# Reading an antibody interface with a DUF3969 protein

Target, a DUF3969 family protein from Acinetobacter: MKFETNNLNAEFYLASLALGILEAMKQGVVHPDIGIWSLGKLQSSQQFENSLFLSEDLKYVIGCLDEIDVWTSLDPQNGLEKQLIMIDELRVKCLKILKHLDYKEMNLSIELSMDEYDLD

Starting antibody Fv, heavy-chain and light-chain variable domains: VH: QVQLQQSGPRLVRPSQTLSLTCAISGDSVSSTSSSWSWIRQSPSRGLEWLGRTFYLSSWRNEYAVSVKSRITVNPDTSRNQFTLQLNSVTPEDTALYYCARAELPLGAFSFAYWGQGTLVTVSS VL: QSALTQPASVSGSPGQSITISCTGTSSGIGDFDFVTWYQQHPDKAPKVLLYYVDLRPSGVSSRFSGSKSGNTASLTISGLQAEDQADYHCSSLDLDDDVVFGGGTKLTVL

The site lies on the target's helices and mixes hydrophobic residues, such as Y60, W71, I85 and V92, with charged ones, such as D88, E89, K96 and K99. Numbering is sequential along each chain and follows no antibody scheme.

All structures and binding effects here come from prediction, not measurement. Each mutant is made from the incumbent, the best design so far, and replaces it only by ranking better.

## 1. Heavy-chain F54L

Is the F54L mutant predicted to bind worse than the incumbent?

Result: No, it is equivalent, and F54 stays. Both phenylalanine and leucine at this CDR-H2 position rest against target Y60, suggesting that the contact does not require an aromatic ring. Heavy-chain R60 also gains a salt bridge to target E49, with no net benefit.

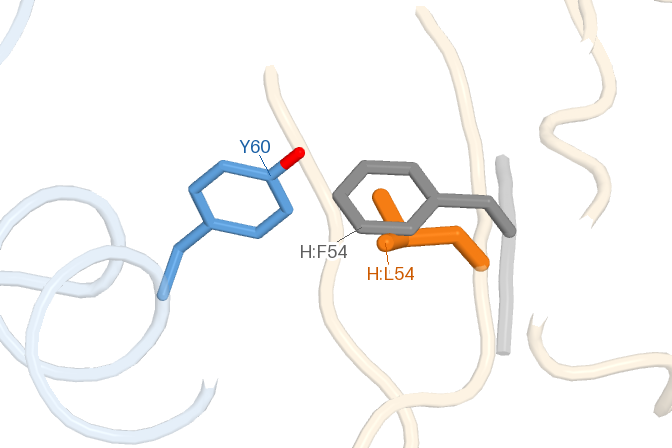
Heavy-chain F54L beside target Y60, with the old side chain gray, the new one orange and the target blue. Each close-up shows one of several predicted models, with close polar atoms joined by dashes; the text goes by what most predictions agree on, which may be fewer bonds.

## 2. Light-chain D98G

What does D98G do to predicted affinity?

Result: Lowers it, so D98 stays. This CDR-L3 aspartate forms a salt bridge with target K96, whereas the mutant cannot be placed reliably. Glycine removes the charge and may loosen the loop, so the lost bridge need not be the cause.

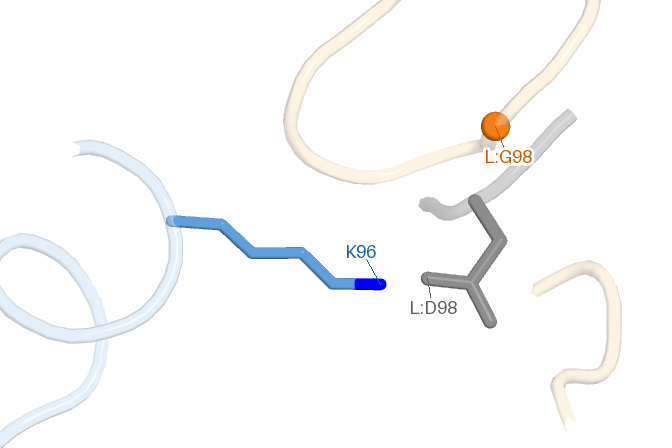
Light-chain D98G beside target K96.

## 3. Light-chain Y52W

Would Y52W be a step backward?

Result: Yes, predicted binding worsens sharply, and Y52 stays. The CDR-L2 tyrosine packs against target I85 and hydrogen-bonds to target D88. Tryptophan is bulkier and lacks the hydroxyl, which may spoil that fit, though the mutant's binding geometry is uncertain.

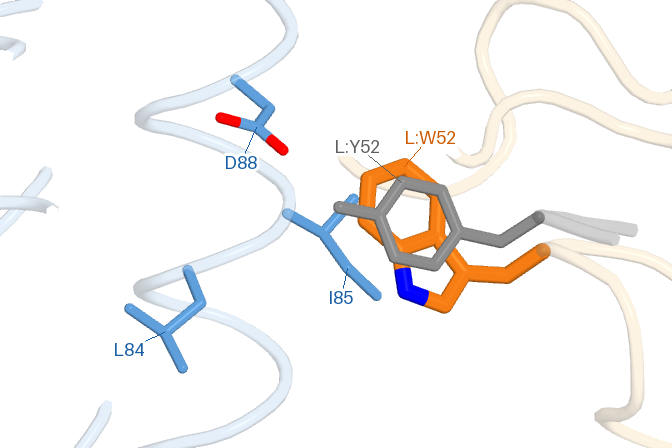
Light-chain Y52W with target L84, I85 and D88.

## 4. Light-chain F34P

Does F34P help, hurt or leave predicted binding alone?

Result: It hurts badly, and F34 stays. This CDR-L1 ring lies against target D88, E89 and V92, and no dependable arrangement emerges with proline. Proline offers less surface and restricts the backbone, possibly distorting the loop.

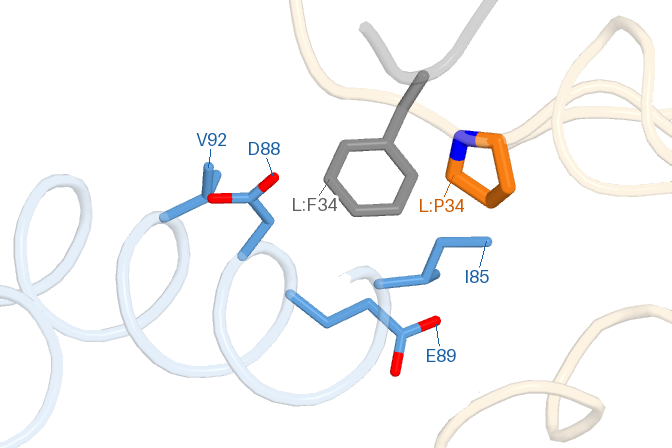
Light-chain F34P with target I85, D88, E89 and V92.

## 5. Light-chain D98P

Any predicted binding penalty from D98P?

Result: None, and no bonus either, so the incumbent stands. The salt bridge to target K96 gives way to a glancing contact, and light-chain L95 loses its packing against target L95. The bridge therefore seems dispensable. Rigid proline may support a loop shape that glycine does not.

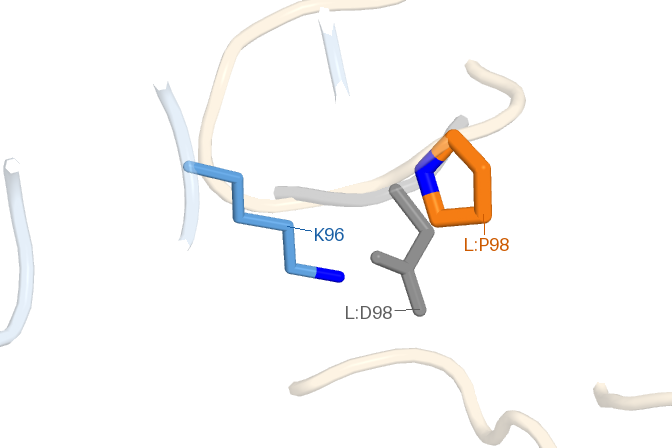
Light-chain D98P beside target K96.

## 6. Heavy-chain S57K

How does predicted affinity respond to S57K?

Result: It rises, and the mutant becomes the incumbent. Serine in CDR-H2 only grazes target Q43. Lysine packs against it and forms salt bridges with target D66 and E67, so the gain probably comes from a long, positive side chain reaching an acidic patch. Light-chain Y52 also gains packing against target D88.

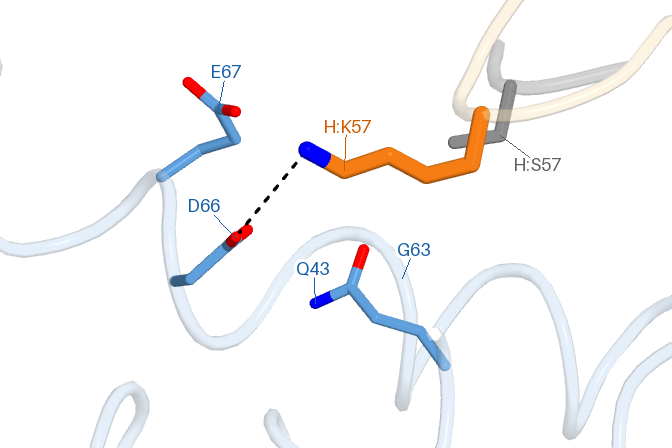
Heavy-chain S57K with target Q43, G63, D66 and E67.

## 7. Light-chain D98R

Is the D98R mutant predicted to bind worse than the incumbent?

Result: Yes, far worse, and D98 stays. Aspartate pairs with target K96, while the arginine mutant has no trustworthy placement. Since proline is tolerated, losing the negative charge is an insufficient explanation. A bulky positive group near target lysines is the likelier problem.

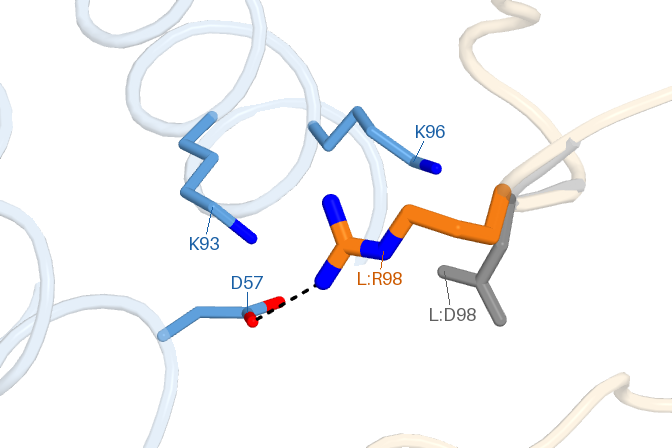
Light-chain D98R with target D57, K93 and K96.

## 8. Light-chain D97N

What does D97N do to predicted affinity?

Result: Nothing meaningful, and D97 stays. This CDR-L3 residue has a backbone hydrogen bond with target K96, while asparagine makes no persistent contact. Neither that bond nor the charge appears to contribute much.

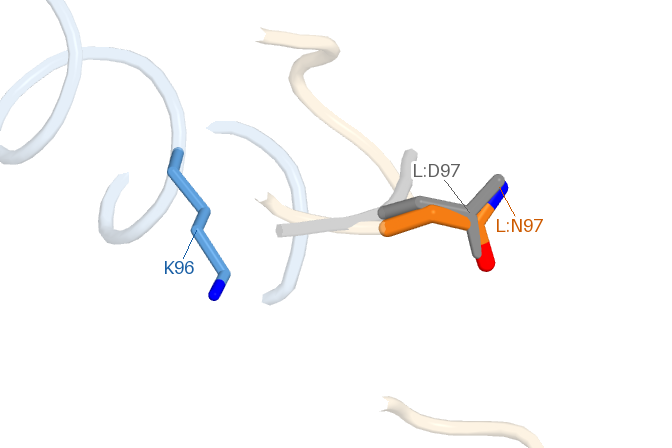
Light-chain D97N beside target K96.

## 9. Heavy-chain L56M

Would L56M be a step backward for predicted binding?

Result: No, more like standing still, and the incumbent remains. Leucine in CDR-H2 sits against target Y60, G63 and C64, and methionine keeps the Y60 and C64 contacts. One nonpolar side chain seems to substitute adequately for the other.

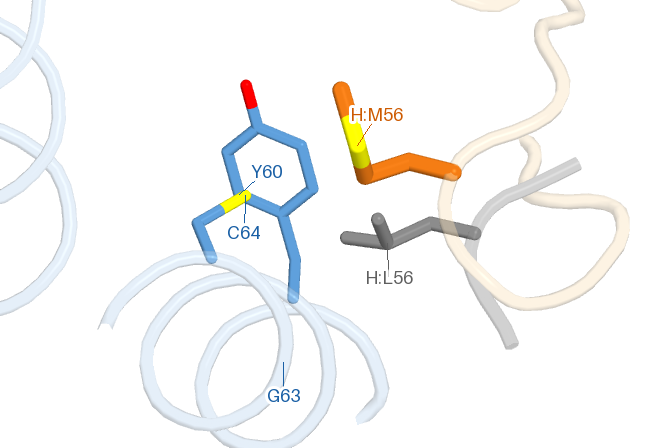
Heavy-chain L56M with target Y60, G63 and C64.

## 10. Heavy-chain L56H

How does L56H rate for predicted binding: helpful, harmful or neutral?

Result: Helpful, and it joins S57K in the incumbent. Histidine keeps leucine's packing against target Y60, G63 and C64, and adds both packing and a hydrogen bond with target E67. Its polar ring probably suits this spot by covering the same surface while engaging the neighboring carboxylate, which leucine and methionine do not.

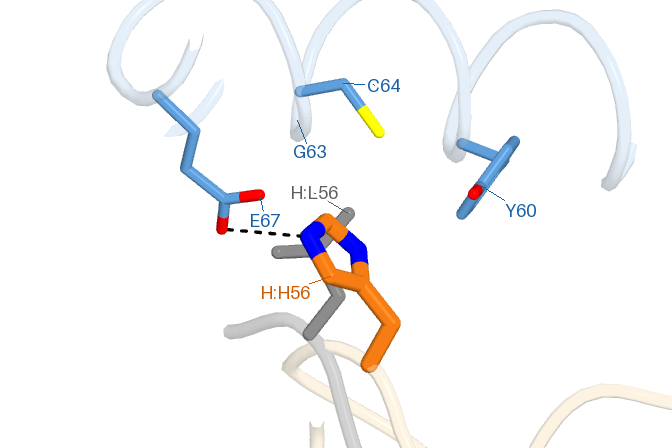
Heavy-chain L56H with target Y60, G63, C64 and E67.

## 11. Heavy-chain R60W

Any predicted binding penalty from R60W?

Result: Yes, a penalty, so R60 stays. The CDR-H2 arginine forms a salt bridge with target E56 and leans on target Y60. Tryptophan packs against target E56, K59 and Y60 without the bridge, while heavy-chain H56 and K57 lose their packing against target G63. The added surface apparently fails to repay these losses.

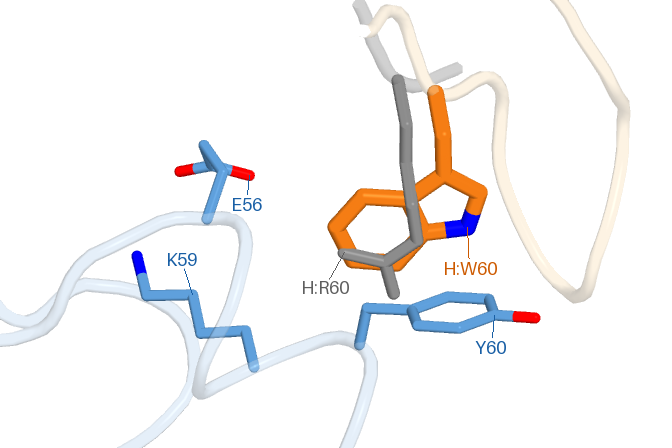
Heavy-chain R60W with target E56, K59 and Y60.

## 12. Heavy-chain R52G

How does predicted affinity respond to R52G?

Result: It holds steady, and R52 stays. This CDR-H2 arginine lies near the similarly charged target K93, whereas glycine has no lasting contact. Removing a possible repulsion brings no gain, and the contacts do not show why.

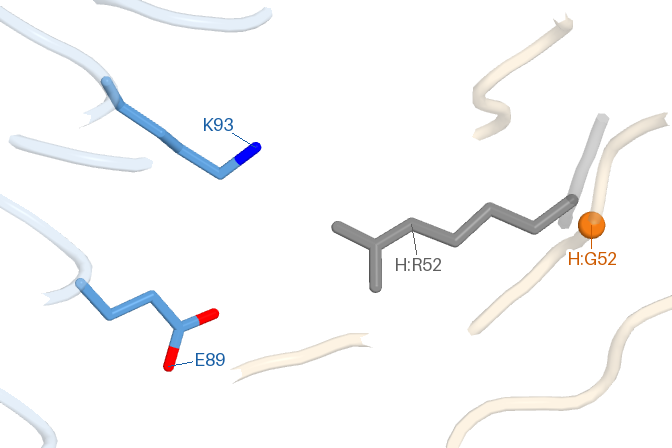
Heavy-chain R52G with target E89 and K93.

## 13. Light-chain S27T

Is the S27T mutant expected to bind worse than the incumbent?

Result: No, it is equivalent, and S27 stays. Serine in CDR-L1 just brushes target K99, and threonine makes no consistent contact. The position seems too peripheral for an extra methyl group to matter.

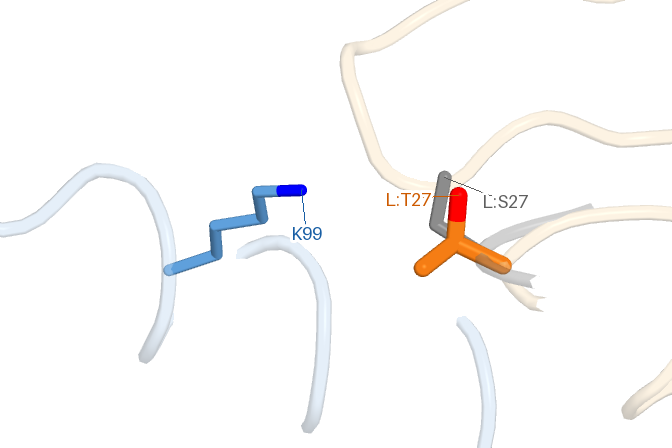
Light-chain S27T beside target K99.

## 14. Heavy-chain P105H

What does P105H do to predicted affinity?

Result: Raises it, and the change is carried forward with S57K and L56H. Proline in CDR-H3 packs against target W71 and M86. Histidine packs against target Y60 and M86 and hydrogen-bonds to target Y60 and E89, while heavy-chain L106 picks up the W71 contact. The likely benefit is added polar bonding with the hydrophobic surface still covered.

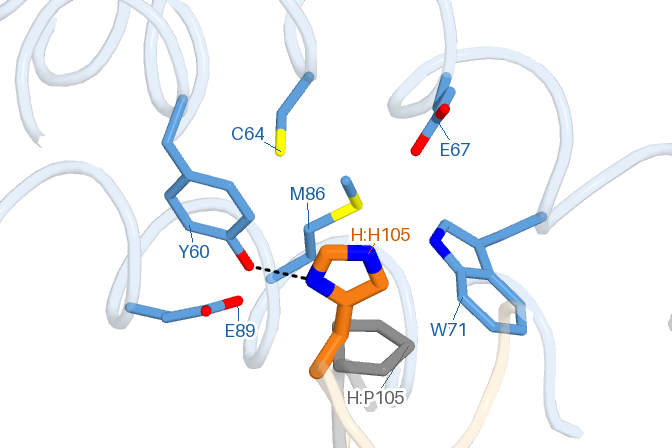
Heavy-chain P105H with target Y60, C64, E67, W71, M86 and E89.

## 15. Light-chain F34L

Would F34L be a step backward?

Result: No, predicted binding stands still, and F34 stays. Phenylalanine now touches target I85, D88, E89 and V92, while leucine keeps only D88. The contacts do not explain this tolerance, but it suggests that proline's large penalty involves the backbone more than the missing ring.

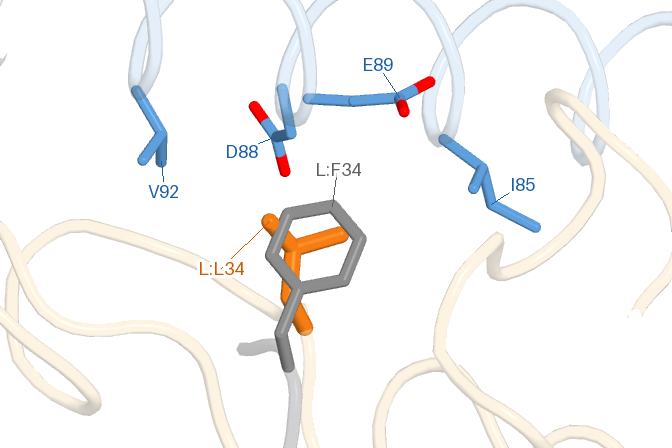
Light-chain F34L with target I85, D88, E89 and V92.

## 16. Heavy-chain A112E

Is A112E predicted to help, hurt or be neutral?

Result: Neutral, and A112 stays. Neither alanine nor glutamate at this CDR-H3 position maintains contact with the target. Heavy-chain R60 gains a hydrogen bond to the backbone of target E56, without evident benefit.

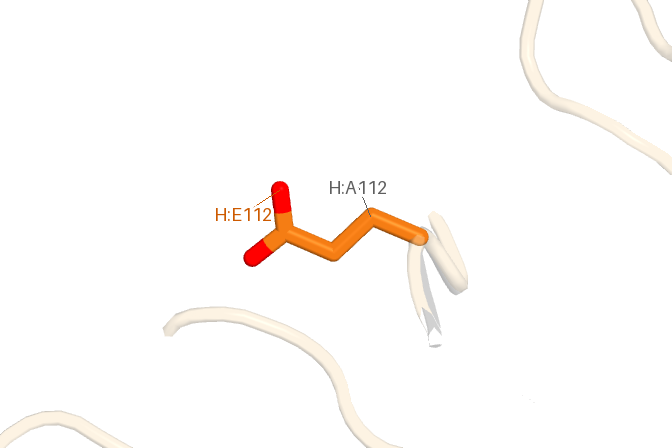
Heavy-chain A112E, with no target residue near enough to draw.

## 17. Light-chain D97Q

Any predicted binding penalty from D97Q?

Result: None, and no bonus either, so D97 stays. Like asparagine, glutamine loses the backbone hydrogen bond with target K96 and finds no stable replacement, again suggesting a minor role for this position.

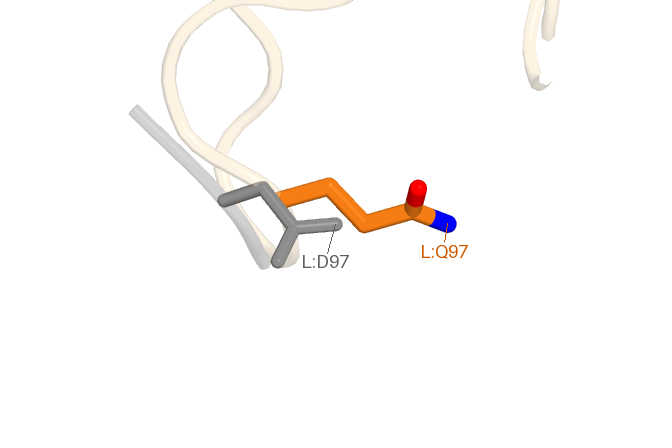
Light-chain D97Q, with no target residue close enough to show.

## The best design and what the target favors

The final incumbent carries heavy-chain L56H+S57K+P105H and ranks far above the start in predicted binding, with a confidently modelled interface.

Its sequence: VH: QVQLQQSGPRLVRPSQTLSLTCAISGDSVSSTSSSWSWIRQSPSRGLEWLGRTFYHKSWRNEYAVSVKSRITVNPDTSRNQFTLQLNSVTPEDTALYYCARAELHLGAFSFAYWGQGTLVTVSS VL: QSALTQPASVSGSPGQSITISCTGTSSGIGDFDFVTWYQQHPDKAPKVLLYYVDLRPSGVSSRFSGSKSGNTASLTISGLQAEDQADYHCSSLDLDDDVVFGGGTKLTVL

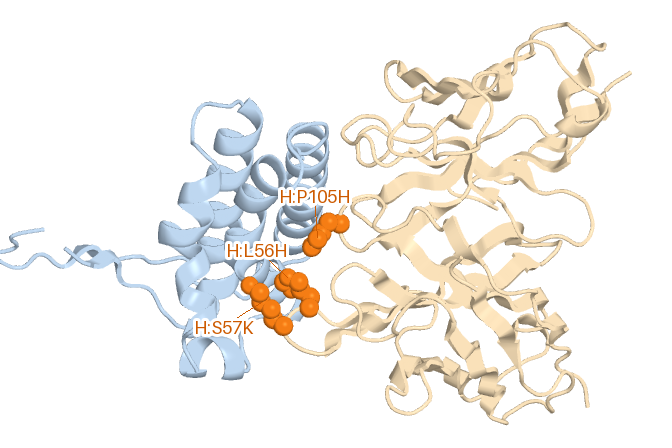
The whole final complex, with the target pale blue, the binder pale orange and side chains that differ from the start as orange spheres.

The predictions favor heavy-chain side chains that combine packing with a matched polar partner. Lysine at 57 meets target D66 and E67, histidine at 56 bonds to target E67, and histidine at 105 links target Y60 and E89. Arginine at 60 pairs with target E56. Heavy-chain position 54 accepts phenylalanine or leucine against target Y60, and heavy-chain L106, which no mutant tests, covers target W71.

On the light chain, the predictions favor keeping tyrosine at 52 against target I85 and D88, phenylalanine or leucine at 34, and aspartate or proline at 98 beside target K96. The changes tried at light-chain 27 and 97 and heavy-chain 52 and 112 make little difference.

The predictions argue against tryptophan at light-chain 52 or heavy-chain 60, proline at light-chain 34, and glycine or especially arginine at light-chain 98.